Nanobody designs against a Paenibacillus DUF6756 family protein

Target, a DUF6756 family protein from an unclassified Paenibacillus (possibly a single domain): MDSLSVRAEICASFVDKDYSKLRDIIQDEFIWFIAEDRYDKLWLYEGKTATILQVIPELCRLNEYYLISKKLHWLLCEDHHDMLHLSGQPIIDRWMRYESSNP

Starting nanobody (VHH): EVQLVESGGGLVQAGGSLRLSCAASGFTFRILARYWYRQAPGKEREWVAAISYGGSTDYADSVKGRFTISRDNSKNTVYLQMNSLKPEDTAVYYCNVFGVGPRLRLFNYWGQGTQVTVSS

This is the structural model for those sequences.
Amino acid sequence: MDSLSVRAEICASFVDKDYSKLRDIIQDEFIWFIAEDRYDKLWLYEGKTATILQVIPELCRLNEYYLISKKLHWLLCEDHHDMLHLSGQPIIDRWMRYESSNP
Amino acid sequence: EVQLVESGGGLVQAGGSLRLSCAASGFTFRILARYWYRQAPGKEREWVAAISYGGSTDYADSVKGRFTISRDNSKNTVYLQMNSLKPEDTAVYYCNVFGVGPRLRLFNYWGQGTQVTVSS
Repeated sequence: MDSLSVRAEICASFVDKDYSKLRDIIQDEFIWFIAEDRYDKLWLYEGKTATILQVIPELCRLNEYYLISKKLHWLLCEDHHDMLHLSGQPIIDRWMRYESSNP
Repeated sequence: EVQLVESGGGLVQAGGSLRLSCAASGFTFRILARYWYRQAPGKEREWVAAISYGGSTDYADSVKGRFTISRDNSKNTVYLQMNSLKPEDTAVYYCNVFGVGPRLRLFNYWGQGTQVTVSS
């Protein structure tokens, strides 16, 4: 596996905001959380996946955010158009298995 | 222009030590972490060590207790102190910088690599 690509390999709708799906597909205990708020300020946080996923639905006015594996094997972005962008085979494999099991 | 220059590689006998350096220049983005990776002939590149922007460190199990990552922010340089070297540590070692700028632009830069050869 070469270095992590920052271009998305999958782009999918996330208008349903089903964050329980993210809890199912992200196996890492610790991740990066990188967000831009409505005032264009960057927020950088390194922490537990469970804590980060609990906080995201409670945050107001995020423009976009990334969740990134600490070893750079995958990334996930929710953009300001309610789309998820996924890169890196580990997260893509988990996403596809989840989608096929939950049509 | 962003540049990452590794140095400090070479030939060393088993049990010996080397210190790798990676000097970075030309970047204005916020660095999330600096990494060392290595790649032996015929094998996939593997993660070795990381240091986050907050200073926390992490290591691959195969190098824990033998390798230490550190940094000097005034010189934009990250180091890998490699002690108790073994023949299986033989590889090209790569410096990697991953960061973010305004509008969540991601930056992922790699050095050219420096060869480390550990003889038995």

The site combined hydrophobic target strand residues (Trp32, Ile34, Leu42, Leu44, Tyr66, Ile68) with acidic ones (Glu36, Glu46, Glu64) and loops carrying Leu4, Val6, Lys70, Lys71 and Leu72. All structures and binding effects here were computed, not measured. Numbering runs sequentially along each chain, without an antibody scheme. Every edit was made in the binder, on the template, meaning the best design so far.

1. Tyr35Asn, Phe98His and Val100Leu made predicted binding much weaker, leaving no reliable pose. Binder Tyr35 had hydrogen-bonded to the target's Lys70 backbone and touched its Leu72, while Phe98 had rested against target Ile68 and Leu72. Smaller, more polar replacements probably suited this greasy patch poorly.

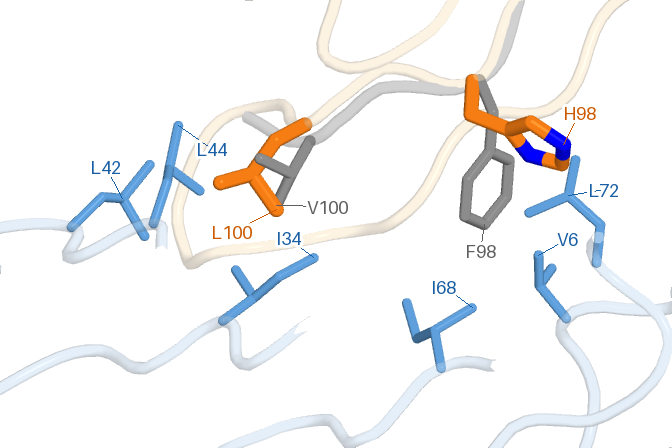
Phe98His and Val100Leu overlaid on the template's pose near target Ile34, Ile68 and Leu72, with old side chains gray, new ones orange and target residues blue. These views use one predicted model apiece and draw its polar contacts as dashes; the text goes by what most predictions agree on, which may be fewer bonds.

2. Ala33Leu, Phe98Tyr and Leu104Gln were strongly disfavored by the calculation, and no dependable pose emerged. Binder Leu104 had nestled among target residues 34–36 and 64–66. A polar amide there may have been costly, though the other edits could also have contributed.

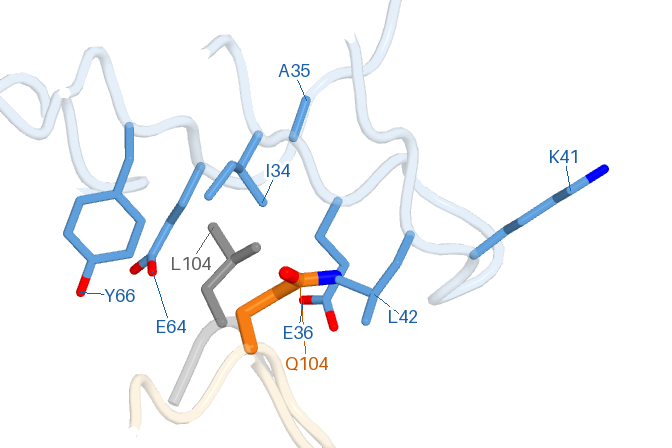
Leu104Gln overlaid on the template's pose near target Ile34, Glu36 and Tyr66.

3. With Tyr35Ser, Tyr53Lys and Gly101Met, the design came out far behind in the prediction. Its placement was uncertain, but serine was probably too short to reach the target's Lys70 backbone, and lysine removed a ring that had lain against target Trp32.

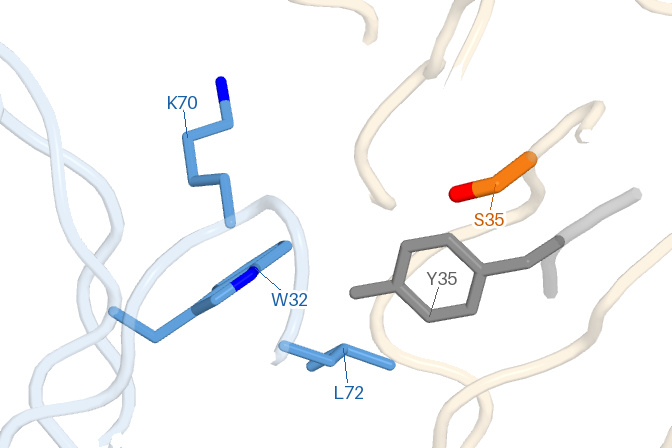
Tyr35Ser with target Trp32, Lys70 and Leu72.

4. Leu104Val and Leu106Arg were predicted to diminish binding sharply, with no convincing pose. Binder Leu106, in CDR3, had covered target Val6, Tyr66 and Ile68. Putting a charge on that nonpolar surface while shortening residue 104 plausibly undermined the loop's hold.

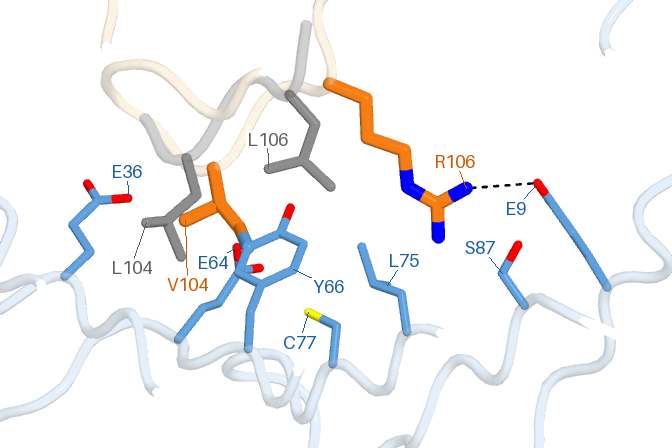
Leu104Val and Leu106Arg with target Glu36, Glu64 and Tyr66.

5. Leu32Ile, Tyr53Phe and Phe98Ser gave far weaker predicted binding and no settled pose. The first two edits were conservative changes beside target Trp32. The third removed the ring covering target Ile68 and Leu72, making it the likeliest cause.

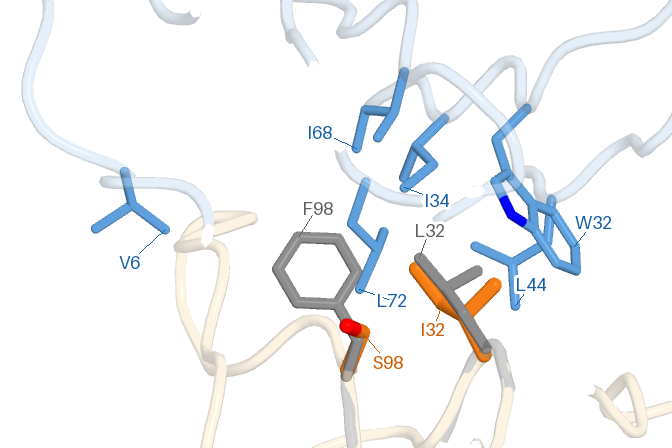
Leu32Ile and Phe98Ser overlaid on the template's pose near target Trp32, Ile68 and Leu72.

6. The calculation heavily disfavored Ser52Thr with Gly101Trp and could not place the binder reliably. Binder Ser52 had touched target Trp32 and hydrogen-bonded to Glu46, while Gly101 had only grazed target Leu42. Either added bulk or lost glycine flexibility might have disturbed the fit.

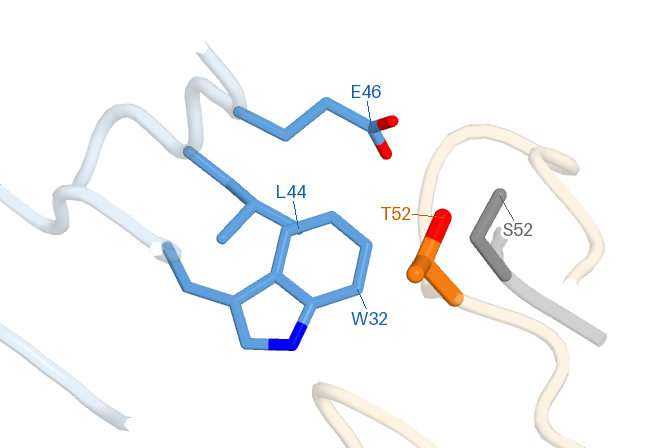
Ser52Thr with target Trp32, Leu44 and Glu46.

7. Tyr53Phe and Phe98Tyr fell far behind in the prediction, with no trustworthy pose. One edit removed a hydroxyl beside target Trp32, and the other added one beside target Ile68 and Leu72. The addition seemed more suspect, since burying a hydroxyl without a partner is costly.

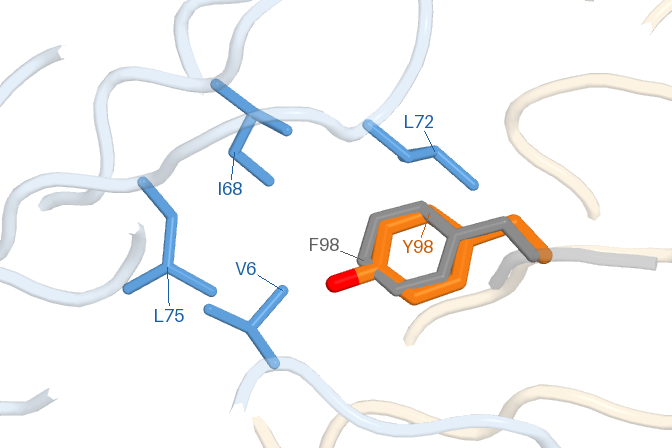
Phe98Tyr with target Val6, Ile68 and Leu72.

8. Leu104Ile and Asn108Leu made predicted binding stronger, and this design became the template. Binder Ile104 stayed in the same pocket, gaining target Leu42 and losing Tyr65. Residue 108 traded a hydrogen bond to the target's Leu4 backbone for nonpolar contact with Leu4 and Leu72, and binder Phe98 now also reached target Trp32. Broader hydrophobic coverage may have explained the gain.

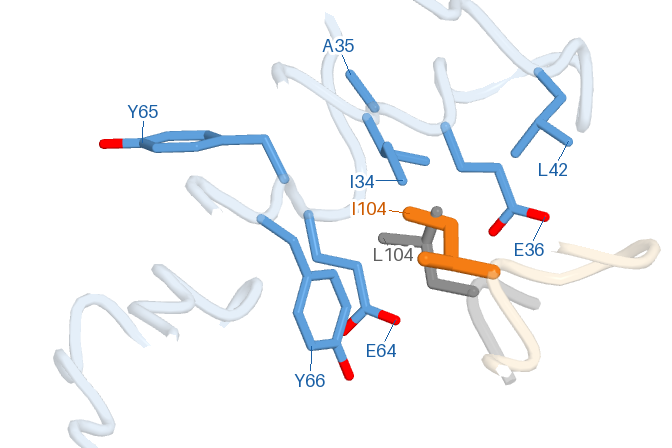
Leu104Ile with target Ile34, Leu42, Tyr65 and Tyr66.

9. Tyr35Ser and Phe98Trp were predicted to diminish binding greatly, and no clear pose remained. Serine again gave up the tyrosine's reach to the target's Lys70 backbone. Tryptophan may also have been too large for the space among target Trp32, Ile68 and Leu72.

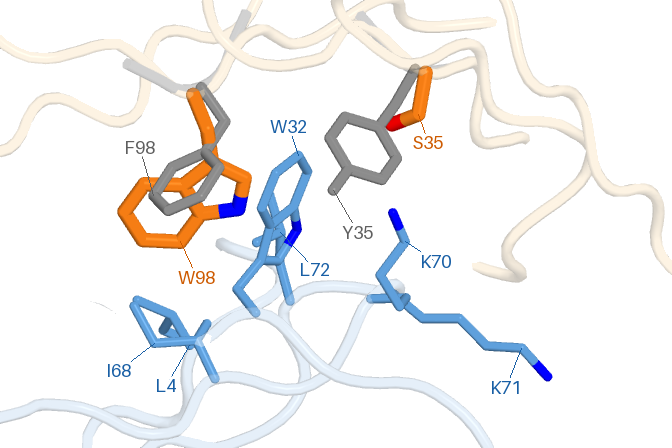
Phe98Trp and Tyr35Ser overlaid on the template's pose near target Trp32, Lys70 and Leu72.

10. Phe98Tyr with Ile104Thr came out behind in the prediction. The binder adopted a different pose, with Tyr98 against target Ile68, His73 and Leu75, and Thr104 displaced to target Cys77 and His85. Adding hydroxyls to both hydrophobic anchors probably made the original arrangement less attractive.

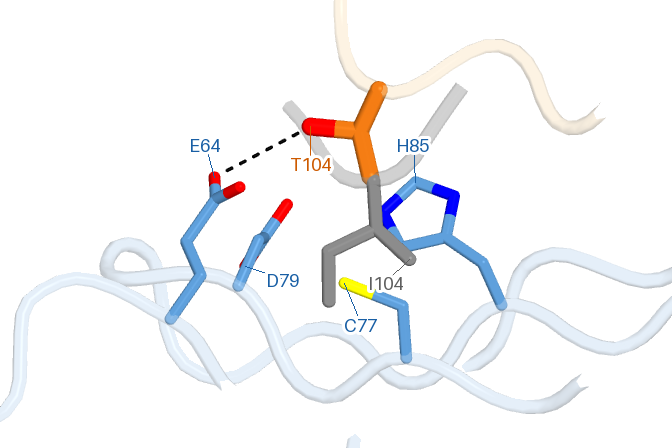
Ile104Thr near target Cys77 and His85, with the old binder overlaid on the new pose.

11. Predicted binding was much weaker after Leu32Pro and Asn96Asp, which left the pose undetermined. Binder Leu32 had leaned on target Trp32 and Leu44, and proline may have distorted its loop, CDR1. Aspartate also placed a charge near target Leu72, which the asparagine had only brushed.

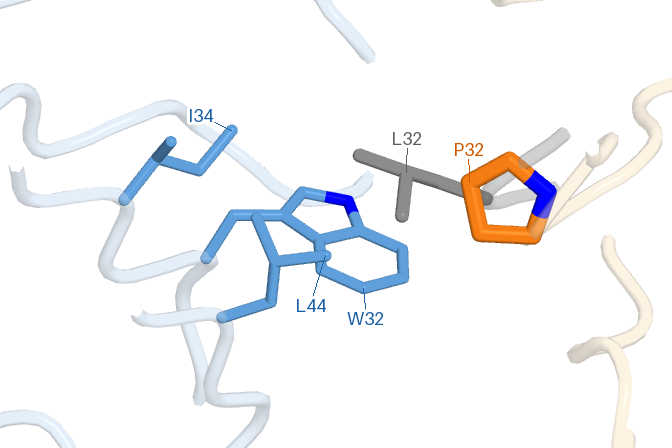
Leu32Pro overlaid on the template's pose near target Trp32, Ile34 and Leu44.

12. Tyr53Ser, Ser56Asn and Ile104Leu left predicted binding about level, so the template stayed. Binder Asn56 kept the serine's hydrogen bond to target Glu46, and Leu104 met the same neighbors as isoleucine. Binder residues 53 and 33 lost contact with target Trp32 while Ser52 gained it, so the changes may have canceled out.

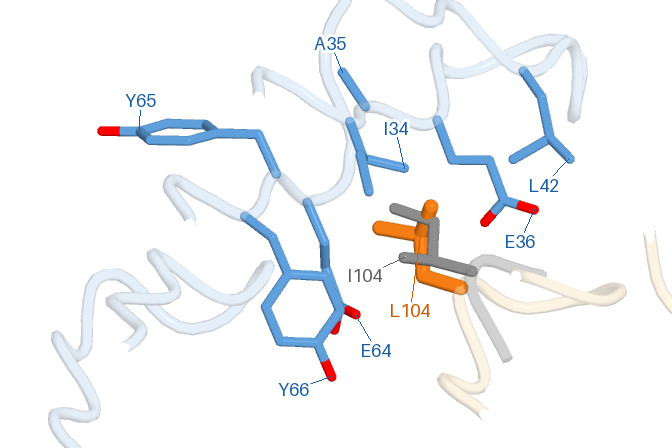
Ile104Leu with target Ile34, Leu42 and Tyr66.

13. Ser56Asn, Gly101Ala and Ile104Leu were favored by the calculation and carried forward. The edited residues kept their contacts, with Ala101 still just skimming target Leu42. Elsewhere, binder Ser52 reached target Trp32, Phe98 reached target Ile34, and the Arg103 backbone hydrogen-bonded to target Glu36. Alanine may have steadied CDR3, but this design also differed from design 12 in keeping Tyr53.

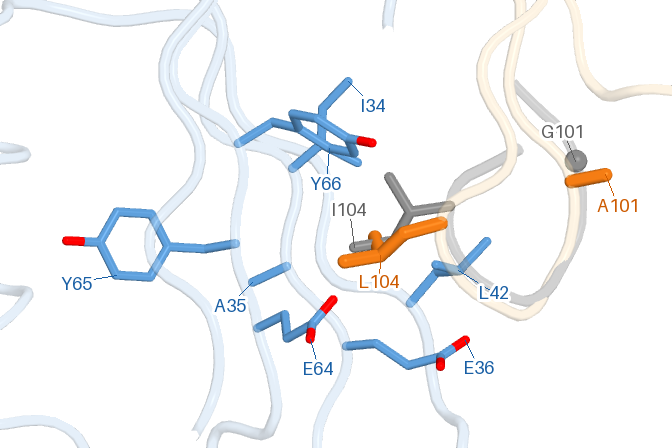
Ile104Leu and Gly101Ala with target Ile34, Glu36 and Leu42.

14. Leu32Ile, Tyr53Ser and Phe107Leu made little difference to predicted binding and were not kept. Binder Ile32 covered target Trp32, Ile34 and Leu44 as leucine had, residue 53 had no lasting contact before or after, and Leu107 picked up target Ser3. This tolerance of Ile32 added to the suspicion of Phe98Ser in design 5.

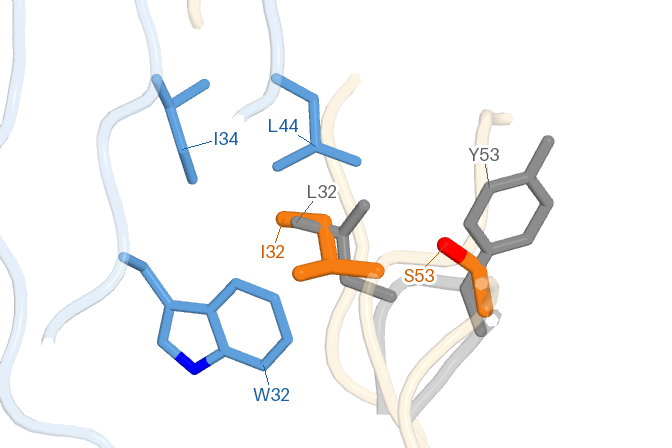
Leu32Ile and Tyr53Ser with target Trp32, Ile34 and Leu44.

15. Arg30Ser, Phe98Tyr and Leu106Gln were strongly disfavored by the calculation, yielding no credible pose. Binder Arg30 had lain along target Leu44, Leu106 against target Tyr66 and Ile68, and Phe98 in the middle of the hydrophobic patch. Less nonpolar surface against these residues was a plausible cause.

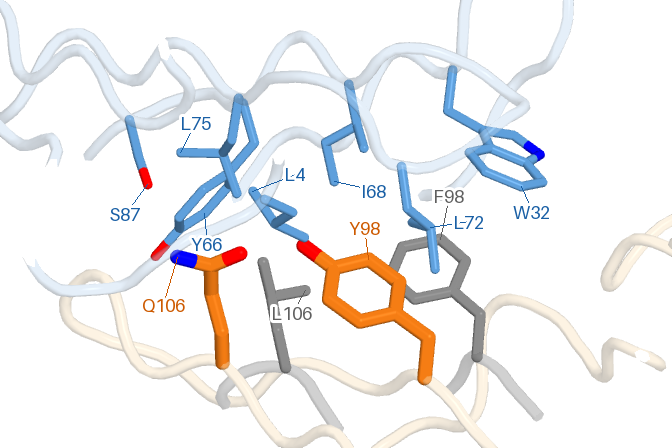
Phe98Tyr and Leu106Gln with target Trp32, Tyr66 and Ile68.

16. Leu32Val and Gly54Glu were predicted to boost binding, giving a new template. Binder Val32 kept target Trp32 and Leu44 but lost Ile34, and Glu54 made no persistent contact. Binder Tyr53 gained target Leu44 and Leu104 gained target Tyr65, while Asn56 lost its hydrogen bond to target Glu46. These mixed changes did not clearly explain the improvement.

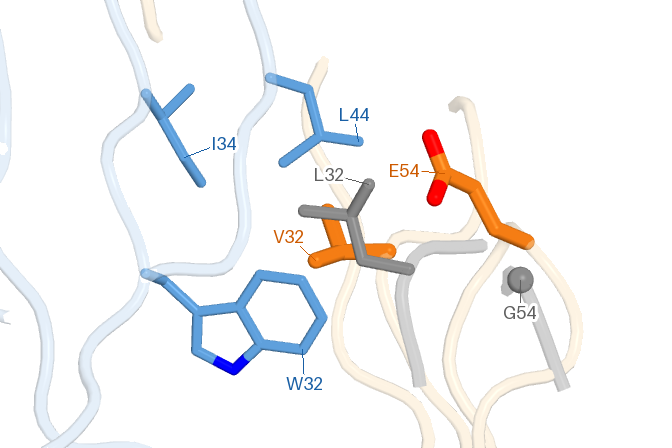
Leu32Val and Gly54Glu with target Trp32, Ile34 and Leu44.

17. Tyr53Phe, Leu106Ile and Leu108Ile came out ahead in the prediction and were kept. Binder Phe53 added target Trp32 to its contact with Leu44. Ile106 still covered target Val6, Tyr66 and Ile68, and Ile108 stayed on target Leu4. The fit may have tightened, though no edit was isolated. The tolerance of Phe53 here pointed further toward Phe98Tyr as the problem in design 7.

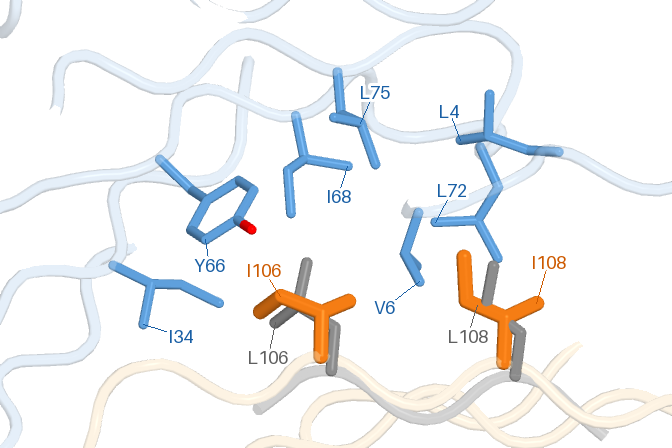
Leu106Ile and Leu108Ile with target Leu4, Val6, Tyr66 and Ile68.

Design 17 was the best overall, with a confidently modelled interface and far stronger predicted binding than the start. Its net edits were Leu32Val, Tyr53Phe, Gly54Glu, Ser56Asn, Gly101Ala, Leu106Ile and Asn108Ile.

Final sequence: EVQLVESGGGLVQAGGSLRLSCAASGFTFRIVARYWYRQAPGKEREWVAAISFEGNTDYADSVKGRFTISRDNSKNTVYLQMNSLKPEDTAVYYCNVFGVAPRLRIFIYWGQGTQVTVSS

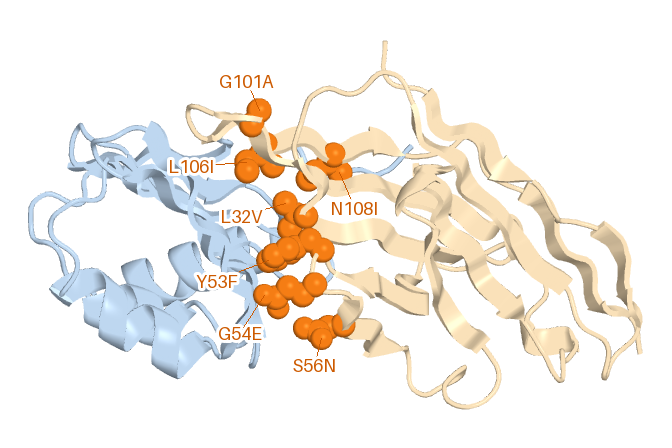
The whole final complex, with the target pale blue, the binder pale orange and side chains that differ from the start as orange spheres.

The predictions favored hydrophobic coverage of this target, largely from CDR3. Binder Phe98 sat among target Trp32, Ile34, Ile68 and Leu72. Leucine or isoleucine suited binder position 104, beside target Ile34, Leu42 and Tyr66, as well as position 106, over target Val6, Tyr66 and Ile68, and position 108, on target Leu4. A branched aliphatic residue at binder position 32, and more tentatively phenylalanine at 53, fitted target Trp32 and Leu44. Hydrogen bonds ran from binder Tyr35 to target Trp32 and the Lys70 backbone, from binder Tyr37 to the target's Lys71 backbone, and from the binder's Arg103 backbone to target Glu36.

The calculation disfavored every design that replaced binder Phe98 or Tyr35, put a polar side chain at 104 or 106, introduced proline at 32, or placed a bulky residue at 101. Because edits always came in groups, these patterns were firmer evidence than any single substitution.